# A minibinder for a response regulatory domain

The surface to be covered on this response regulatory domain-containing protein consists of a beta strand, the helices on either side of it and nearby loops.

Target sequence: MHERTFTPTRSCVWTAARFAAHSMPPRVLVVDDFIDSADALAAFLATSGFDTRVAYNGCDALKVANEWHPDSVVLDIAMPGVSGLAVARTLRESPGTACVPLLAYTAYETGDNYAELRAGGFDGVCAKPIDPLMVVEILTTLLAMPALRRGYYHS

Starting binder sequence: PSEEELAKEQLLAILRALKKLAEEGALLGIELGKNMRLIVEINTENMTEKQREILEEIERLFREAAESGRFTVTIVYKDGIGTFEARFVQ

Folding the sequences together gives this model.
Amino acid sequence: MHERTFTPTRSCVWTAARFAAHSMPPRVLVVDDFIDSADALAAFLATSGFDTRVAYNGCDALKVANEWHPDSVVLDIAMPGVSGLAVARTLRESPGTACVPLLAYTAYETGDNYAELRAGGFDGVCAKPIDPLMVVEILTTLLAMPALRRGYYHS
Amino acid sequence: PSEEELAKEQLLAILRALKKLAEEGALLGIELGKNMRLIVEINTENMTEKQREILEEIERLFREAAESGRFTVTIVYKDGIGTFEARFVQ
């Protein structure tokens, strides 16, 4: 899938120090309505050198993102109420979170939904279940990406 | 080690090389699906020499994964985008 979106650009200030723009340790917000799943992933990420918080629904996720300023968000798509796609859209539309790396982490077969998730503003997709070490590797990869490319797919 | 464990190690090596490319600004997207299906999109327009060196490493890792028999691999360069896919073979 090629990205075809022309920005109305406004939200990201580009700097040479992009990789230094995140916290040390990096802050990761894990969003999943299955409490045991969210807590298990957050605990694993914490032992892997991340500072983590969890949210168990979309409304709480948006509140935590606005108040805590995560460096990345791991987000389940299939949540009741406010869906993961709606959360992602809202994050991309807010200046404070528009450039935050978003990883979809979901039980859905990703091959069927990849184009929709890219269009929704996700930078990566990871199907459940997966070895959580691979989630760590994907997160460190996404955190290394320049923010310049993530902020321009809203309309 | 099992074939699945060897495949995981190959996949992790690929992911680590992709991180190097992401640091240099050429990674466009990454998907890791069920059964270790990896799809990656890379910006190949106007690559720096460093980006090209890392891309060559990534190509080599994908080809080695295919040669091992543990993955089927496709690599397509079109319209300034390199699309790399690996699928684990049972």
């Amino acid at each position: 899938m090629h990205e075809r979106t022309f920005t109305p650009t406004r939200s990201c200030v580009w700097t040479a120090a992009r990789f230094a723009a995140h916290s040390m340790p990096p802050r990761v917000l894990v969003v999943d309505d299955f409490i045991d799943s969210a807590d298990a992933l957050a605990a694993f990420l914490a032992t892997s050198g991340f500072d983590t918080r969890v949210a168990y629904n979309g409304c709480d996720a948006l509140k935590v993102a606005n108040e805590w300023h995560p460096d990345s968000v791991v987000l389940d798509i299939a949540m009741p109420g406010v869906s993961g796609l709606a959360v992602a859209r809202t994050l991309r539309e807010s200046p404070g979170t528009a450039c935050v790396p978003l990883l979809a982490y979901t039980a859905y077969e990703t091959g069927d939904n990849y184009a929709e998730l890219r269009a929704g503003g996700f930078d990566g997709v990871c199907a459940k279940p997966i070895d959580p070490l691979m989630v760590v590797e994907i997160l460190t990869t996404l955190l290394a990406m320049p923010a310049l490319r993530r902020g321009y797919y809203h309309s | 080690p099992s074939e699945e464990e060897l495949a995981k190690e190959q996949l992790l090596a690929i992911l680590r090389a992709l991180k190097k490319l992401a640091e240099e600004g050429a990674l466009l997207g990454i998907e890791l699906g069920k059964n270790m299906r990896l799809i990656v999109e890379i910006n190949t327009e106007n690559m720096t020499e460093k980006q090209r060196e890392i891309l060559e490493e990534i190509e080599r890792l994908f080809r080695e994964a295919a040669e091992s028999g543990r993955f089927t691999v496709t690599i397509v360069y079109k319209d300034g985008i390199g699309t790399f896919e690996a699928r684990f073979v049972q």

All structures and rankings here come from computation, and none has been checked by experiment. Each trial mutates the binder and is compared with the template, the best design so far. The first template is the starting binder, which has no reliably predicted placement on the target.

## The binder's first strand and its neighbours

Q: Trial 1 makes L28A+K34A, shortening a loop leucine and a first-strand lysine, neither with known contacts. What happens?

A: The design ranks lower and is dropped. It still has no dependable placement, so contacts cannot explain the loss.

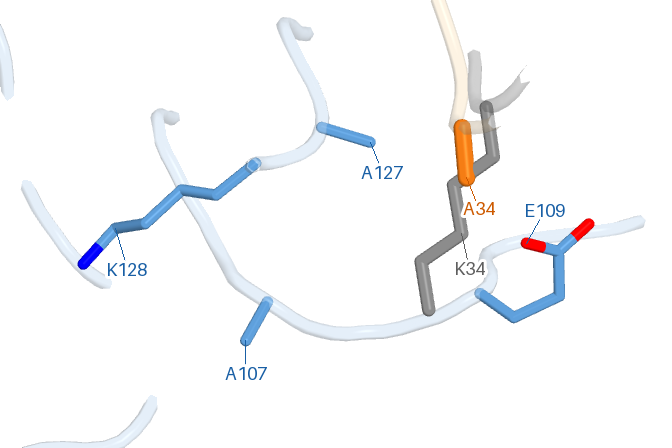
K34A near target Glu109 and Lys128, with the old side chain gray, the new one orange and target residues blue. Only one of the repeated predictions is pictured each time, with dashes for its possible hydrogen bonds; the description keeps to bonds found in a majority of the models.

Q: Trial 2 puts K34M+E41W into the first and second strands, where partners are still unknown. How does it compare?

A: It ranks about level, so the template stays. Met34 lies against target Glu109, while Trp41 finds no lasting partner.

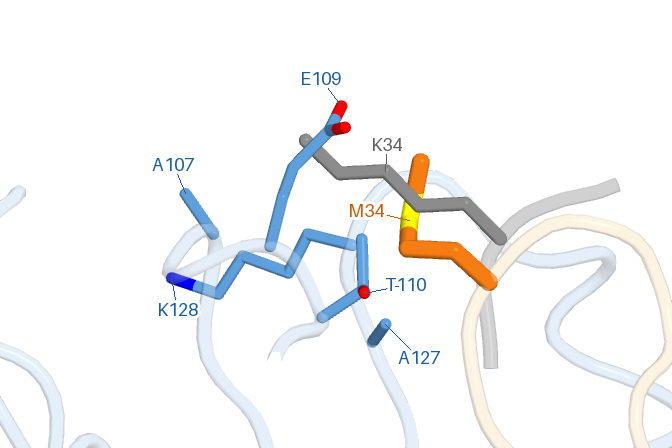
K34M with target Ala107, Glu109 and Lys128.

Q: Trial 3, E31N, exchanges a first-strand acid with no established contacts for a shorter, neutral amide. Does the ranking move?

A: Hardly, and the mutation is not kept. Asn31 rests on target Thr110, Tyr114 and Val125 without an evident advantage.

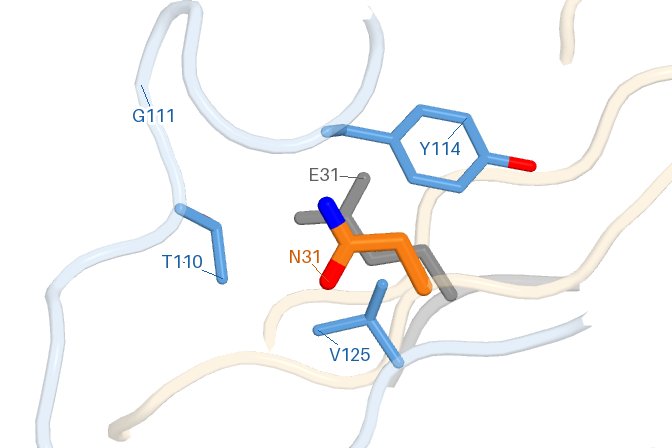
E31N with target Thr110, Tyr114 and Val125.

Q: Trial 4 tries K34S alone, with the lysine's partners still undefined. What does a small polar residue do here?

A: The ranking is essentially unchanged and the placement remains uncertain. Lys34 stays.

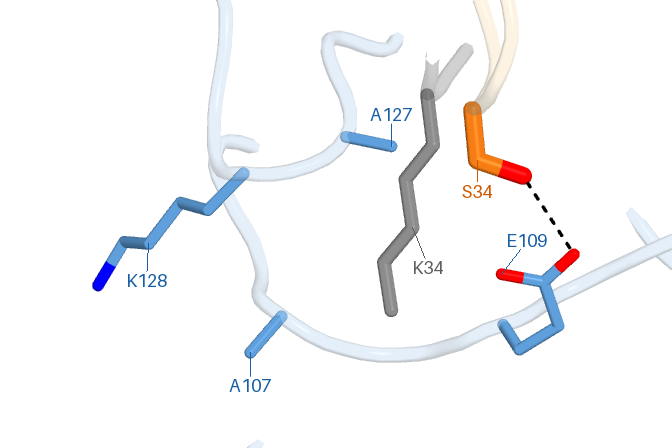
K34S with target Ala107, Glu109 and Lys128.

Q: In trial 5, I30H puts a polar ring in place of a first-strand isoleucine whose contacts are unresolved. What follows?

A: The design ranks lower and is discarded. With no trustworthy complex, the cause is unclear.

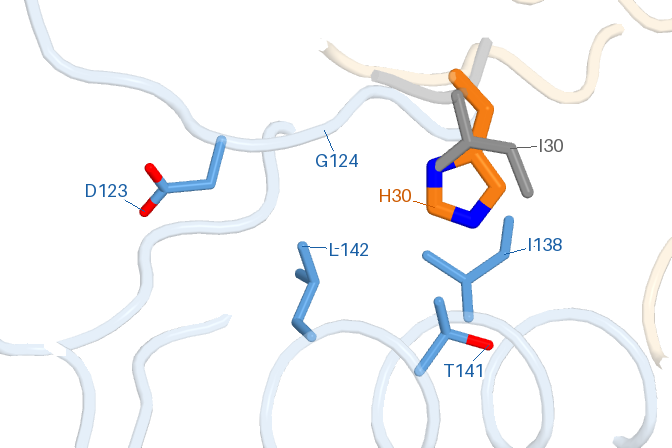
I30H with target Gly124, Ile138 and Thr141.

Q: Trial 6, L15K+L32T, makes a helix position charged and a strand position polar. Neither leucine has assigned partners yet. How does it fare?

A: It falls below the template and still lacks a reliable placement. Losing hydrophobic surface may matter, but the two effects cannot be separated.

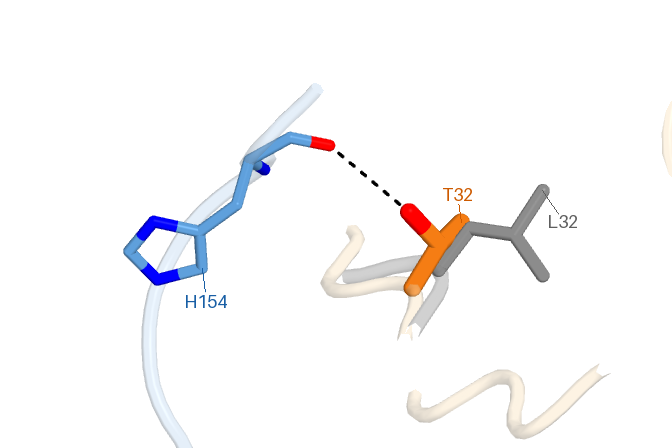
L32T with target His154, the old binder laid onto the new pose.

## The loops and the helix

Q: Trial 7 combines L28P+T83V, in the loop after the helix and in the fourth strand, again with no known contacts. What is the result?

A: The modelled interaction gets much stronger, and this becomes the template. Pro28 sits against target Thr141, while Val83 makes no consistent contact. Proline may stiffen the loop, and valine may stabilize the binder's sheet, but neither is tested alone.

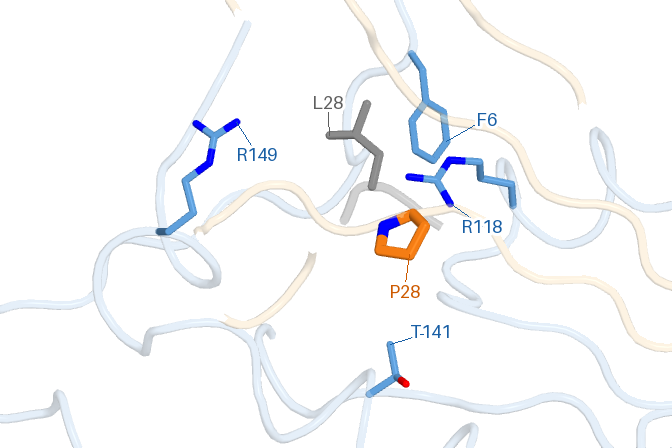
L28P with target Phe6, Arg118, Thr141 and Arg149.

Q: Binder Leu27 touches target Leu142 and Met145, and Pro28 touches target Thr141. What does L27Y+P28Q do in trial 8?

A: The design ranks far lower and is dropped. The binder no longer docks reliably. A bulkier residue at 27, a looser backbone at 28, or both could be responsible.

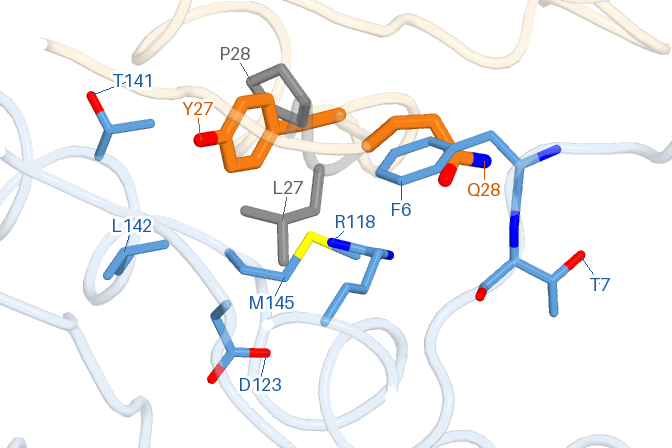
L27Y+P28Q laid onto the earlier pose, with target Thr141, Leu142 and Met145.

Q: Trial 9 makes L12Y+K34S. Helix residue Leu12 lies on target Leu133 and Met134. Lys34 forms a salt bridge with target Glu109 and a hydrogen bond to the backbone of target Ala107. How does the pair fare?

A: The modelled interaction weakens greatly, so the template stands. Tyr12 keeps the leucine's partners, reaches target Glu137 and hydrogen-bonds to target Asp131, while Ser34 hydrogen-bonds to target Glu109. However, Lys34's salt bridge and backbone contact are gone, binder Arg16 loses target Glu137, and Pro28 leaves target Thr141. The new bonds apparently fail to offset these losses.

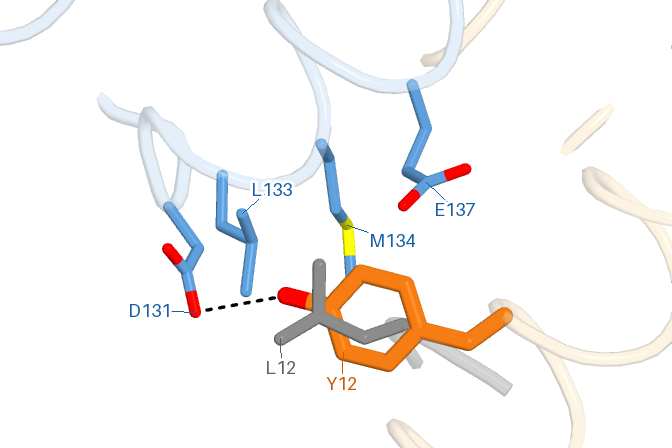
L12Y with target Asp131, Leu133, Met134 and Glu137.

Q: Trial 10, D79S, alters a loop aspartate that has no persistent contact with the target. What happens?

A: The design ranks far lower, loses its dependable placement and is not kept. Interface contacts do not explain this. The aspartate may support the binder's own turn.

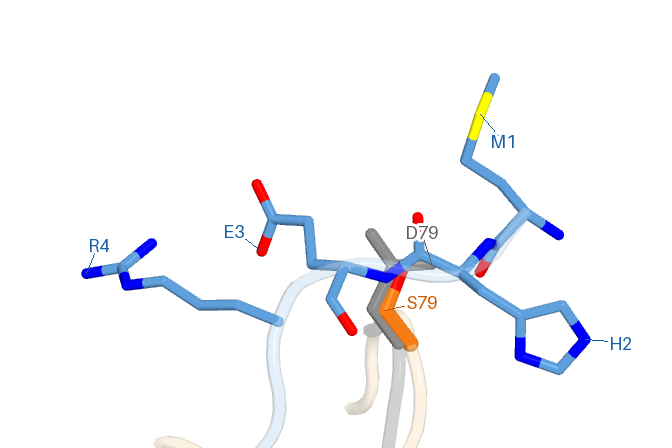
D79S laid onto the earlier pose, with target Met1, His2, Glu3 and Arg4.

## The helix face and the strand edge

Q: Trial 11 makes E23I+E31L. Helix residue Glu23 only grazes target Ala144 and Pro146. Glu31 lies on target Thr110, Tyr114 and Val125 and hydrogen-bonds to the threonine. How does the design rank?

A: It ranks higher, and both mutations join the template. Ile23 remains peripheral, while Leu31 gives up target Thr110 but keeps Tyr114 and Val125. Binder Lys19 gains a salt bridge with target Glu137 and a hydrogen bond to target Thr140, and binder Glu41 meets target Phe6. Leucine plausibly suits the tyrosine and valine better than an acid does, though the credit belongs to the pair.

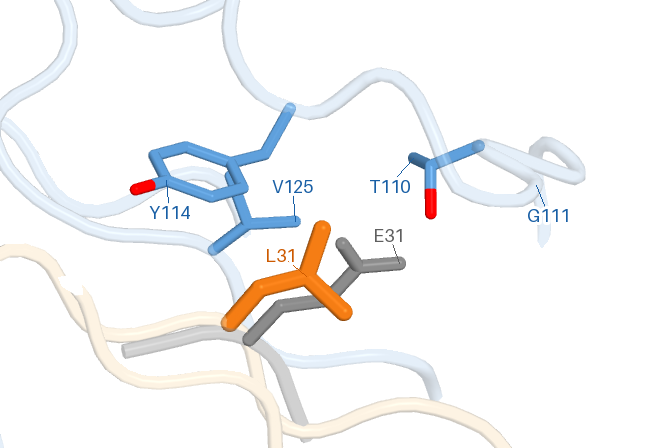
E31L with target Thr110, Tyr114 and Val125.

Q: Helix residue Arg16 lies against target Glu137 and forms a salt bridge with it. What does R16Y do in trial 12?

A: The modelled interaction gets weaker, and Arg16 stays. Tyr16 holds no stable contact, and binder Glu41 loses target Phe6. The likely cause is the missing positive charge opposite the glutamate.

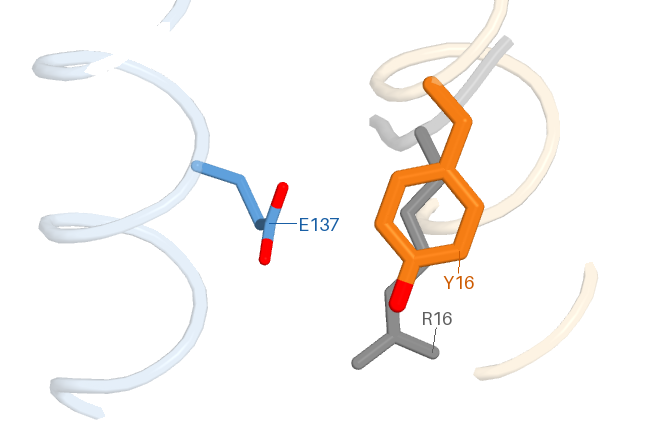
R16Y with target Glu137.

Q: Trial 13 makes I30H+N43Q. Ile30 pairs its backbone with target Val125 and touches target Ile138, while second-strand Asn43 just brushes target Arg4. What is the outcome?

A: The design drops far below the template and is discarded. His30 keeps both interactions and adds target Thr141, Gln43 has no regular partner, and binder Glu41 loses target Phe6. A polar ring probably fits poorly beside target Ile138. That agrees with trial 5, although N43Q may contribute here.

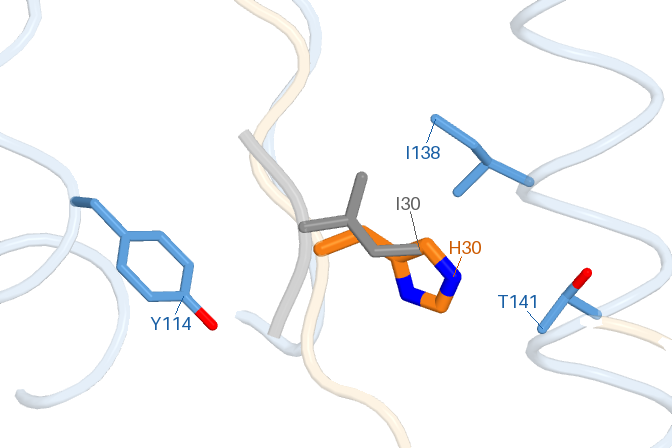
I30H with target Tyr114, Ile138 and Thr141.

Q: Trial 14 tests L12Y alone, replacing the leucine that rests on target Leu133 and Met134. How does it compare?

A: It ranks lower, so Leu12 remains. Tyr12 touches target Met134 and Glu137 but leaves Leu133. Binder Arg16 loses its salt bridge, as in trial 9, and Glu41 loses target Phe6. The larger ring may intrude on the neighbouring charge pair.

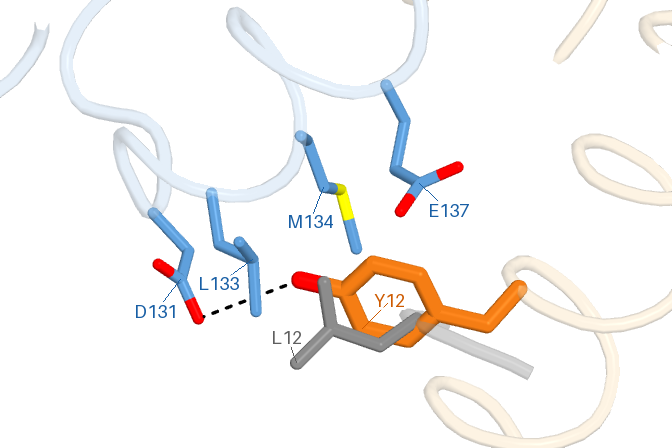
L12Y with target Leu133, Met134 and Glu137.

Q: Binder Leu32 pairs its backbone with target Val125 and Ala127, and nestles among target Cys126, Ile130, Met134 and Ile138. What does L32E do in trial 15?

A: The modelled interaction becomes much weaker, and the template is unchanged. The backbone pairing survives, but Glu32 packs only against target Ile130. Binder Leu15 now reaches target Ile138, while Glu41 loses target Phe6. Placing a charge in this hydrophobic pocket is probably costly.

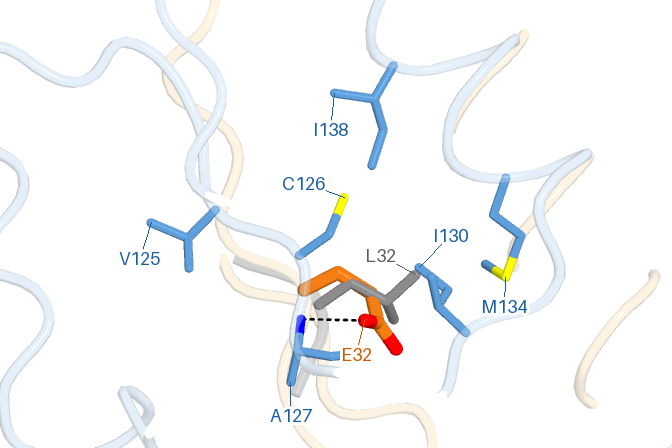
L32E with target Cys126, Ile130, Met134 and Ile138.

Q: Gly29, at the start of the first strand, makes only glancing contact with target Phe6. What follows from G29W in trial 16?

A: The design ranks higher and becomes the template. Trp29 lies against target Tyr114, Arg118, Asp123 and Val125 and hydrogen-bonds to the backbone of target Phe122. Binder Leu27 also gains target Thr141. The indole seems to fill space that glycine leaves empty while supplying a hydrogen-bond donor.

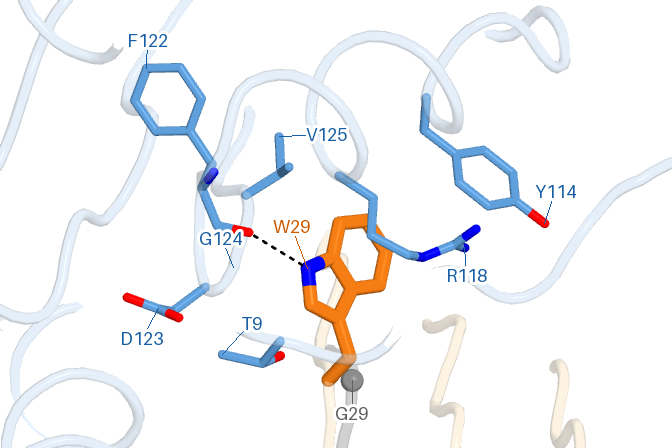
G29W with target Tyr114, Arg118, Phe122, Asp123 and Val125.

Q: Trial 17 makes K8I+P28S. Helix residue Lys8 touches target Met134, and Pro28 touches target Thr141. How does it fare?

A: It ranks far lower and is not kept. Ile8 retains target Met134, but Ser28 only skims target Arg118, Met145 and Arg149. Binder Ala22 and Leu27 lose target Thr141, and Leu27 also loses target Leu142. The losses cluster around the loop, which suggests that proline holds it in shape, though no trial isolates that effect.

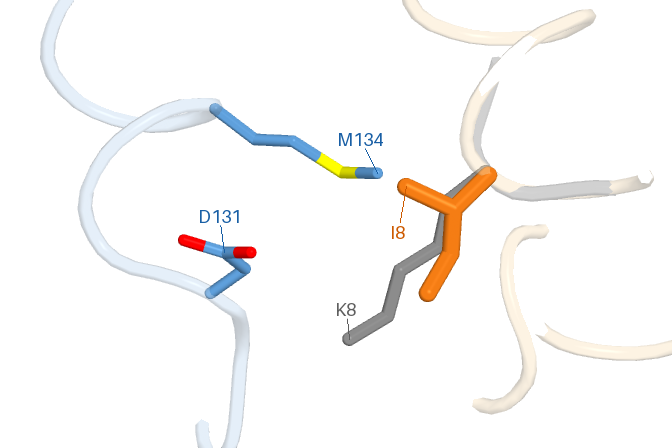
K8I with target Asp131 and Met134.

## The whole interface

The best design comes from trial 16 and carries E23I+L28P+G29W+E31L+T83V. It ranks far above the start, with a confidently predicted interface.

Final binder sequence: PSEEELAKEQLLAILRALKKLAIEGALPWILLGKNMRLIVEINTENMTEKQREILEEIERLFREAAESGRFTVTIVYKDGIGVFEARFVQ

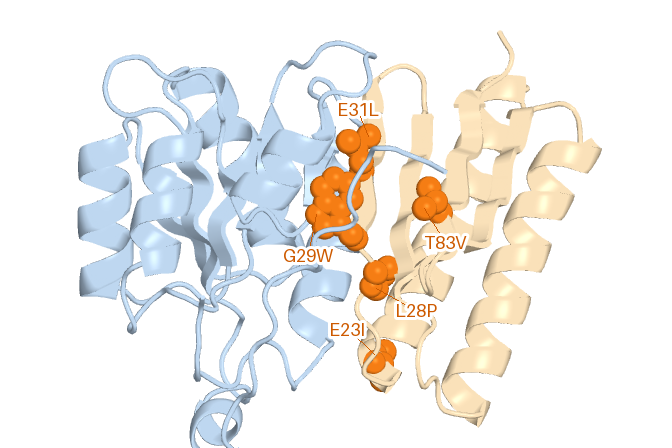
The final complex, with the target pale blue, the binder pale orange and side chains that differ from the start as orange spheres.

The predictions favor a binder strand that pairs with the backbone of target Val125 and Ala127 and has hydrophobic side chains on both faces. On one face, binder Ile30 and Leu32 cover target Ile138, with Leu32 also reaching Ile130 and Met134. On the other, binder Trp29 and Leu31 cover target Tyr114 and Val125. From the second strand, Ile39 joins them at target Tyr114, while Arg37 and Glu41 form salt bridges with target Asp112 and Arg118, respectively.

Along the binder's helix, the models favor leucines at 11, 12 and 15 against target Met134, and positive charges at 16 and 19 opposite target Glu137. In the following loop, they favor Leu27 and Pro28 beside target Thr141.

The changes to avoid, as predicted, are polar or charged side chains at binder positions 30 and 32, tyrosine at 12 or 16, and serine in place of Asp79. Replacing Pro28 also looks risky, although it is only tested alongside other mutations.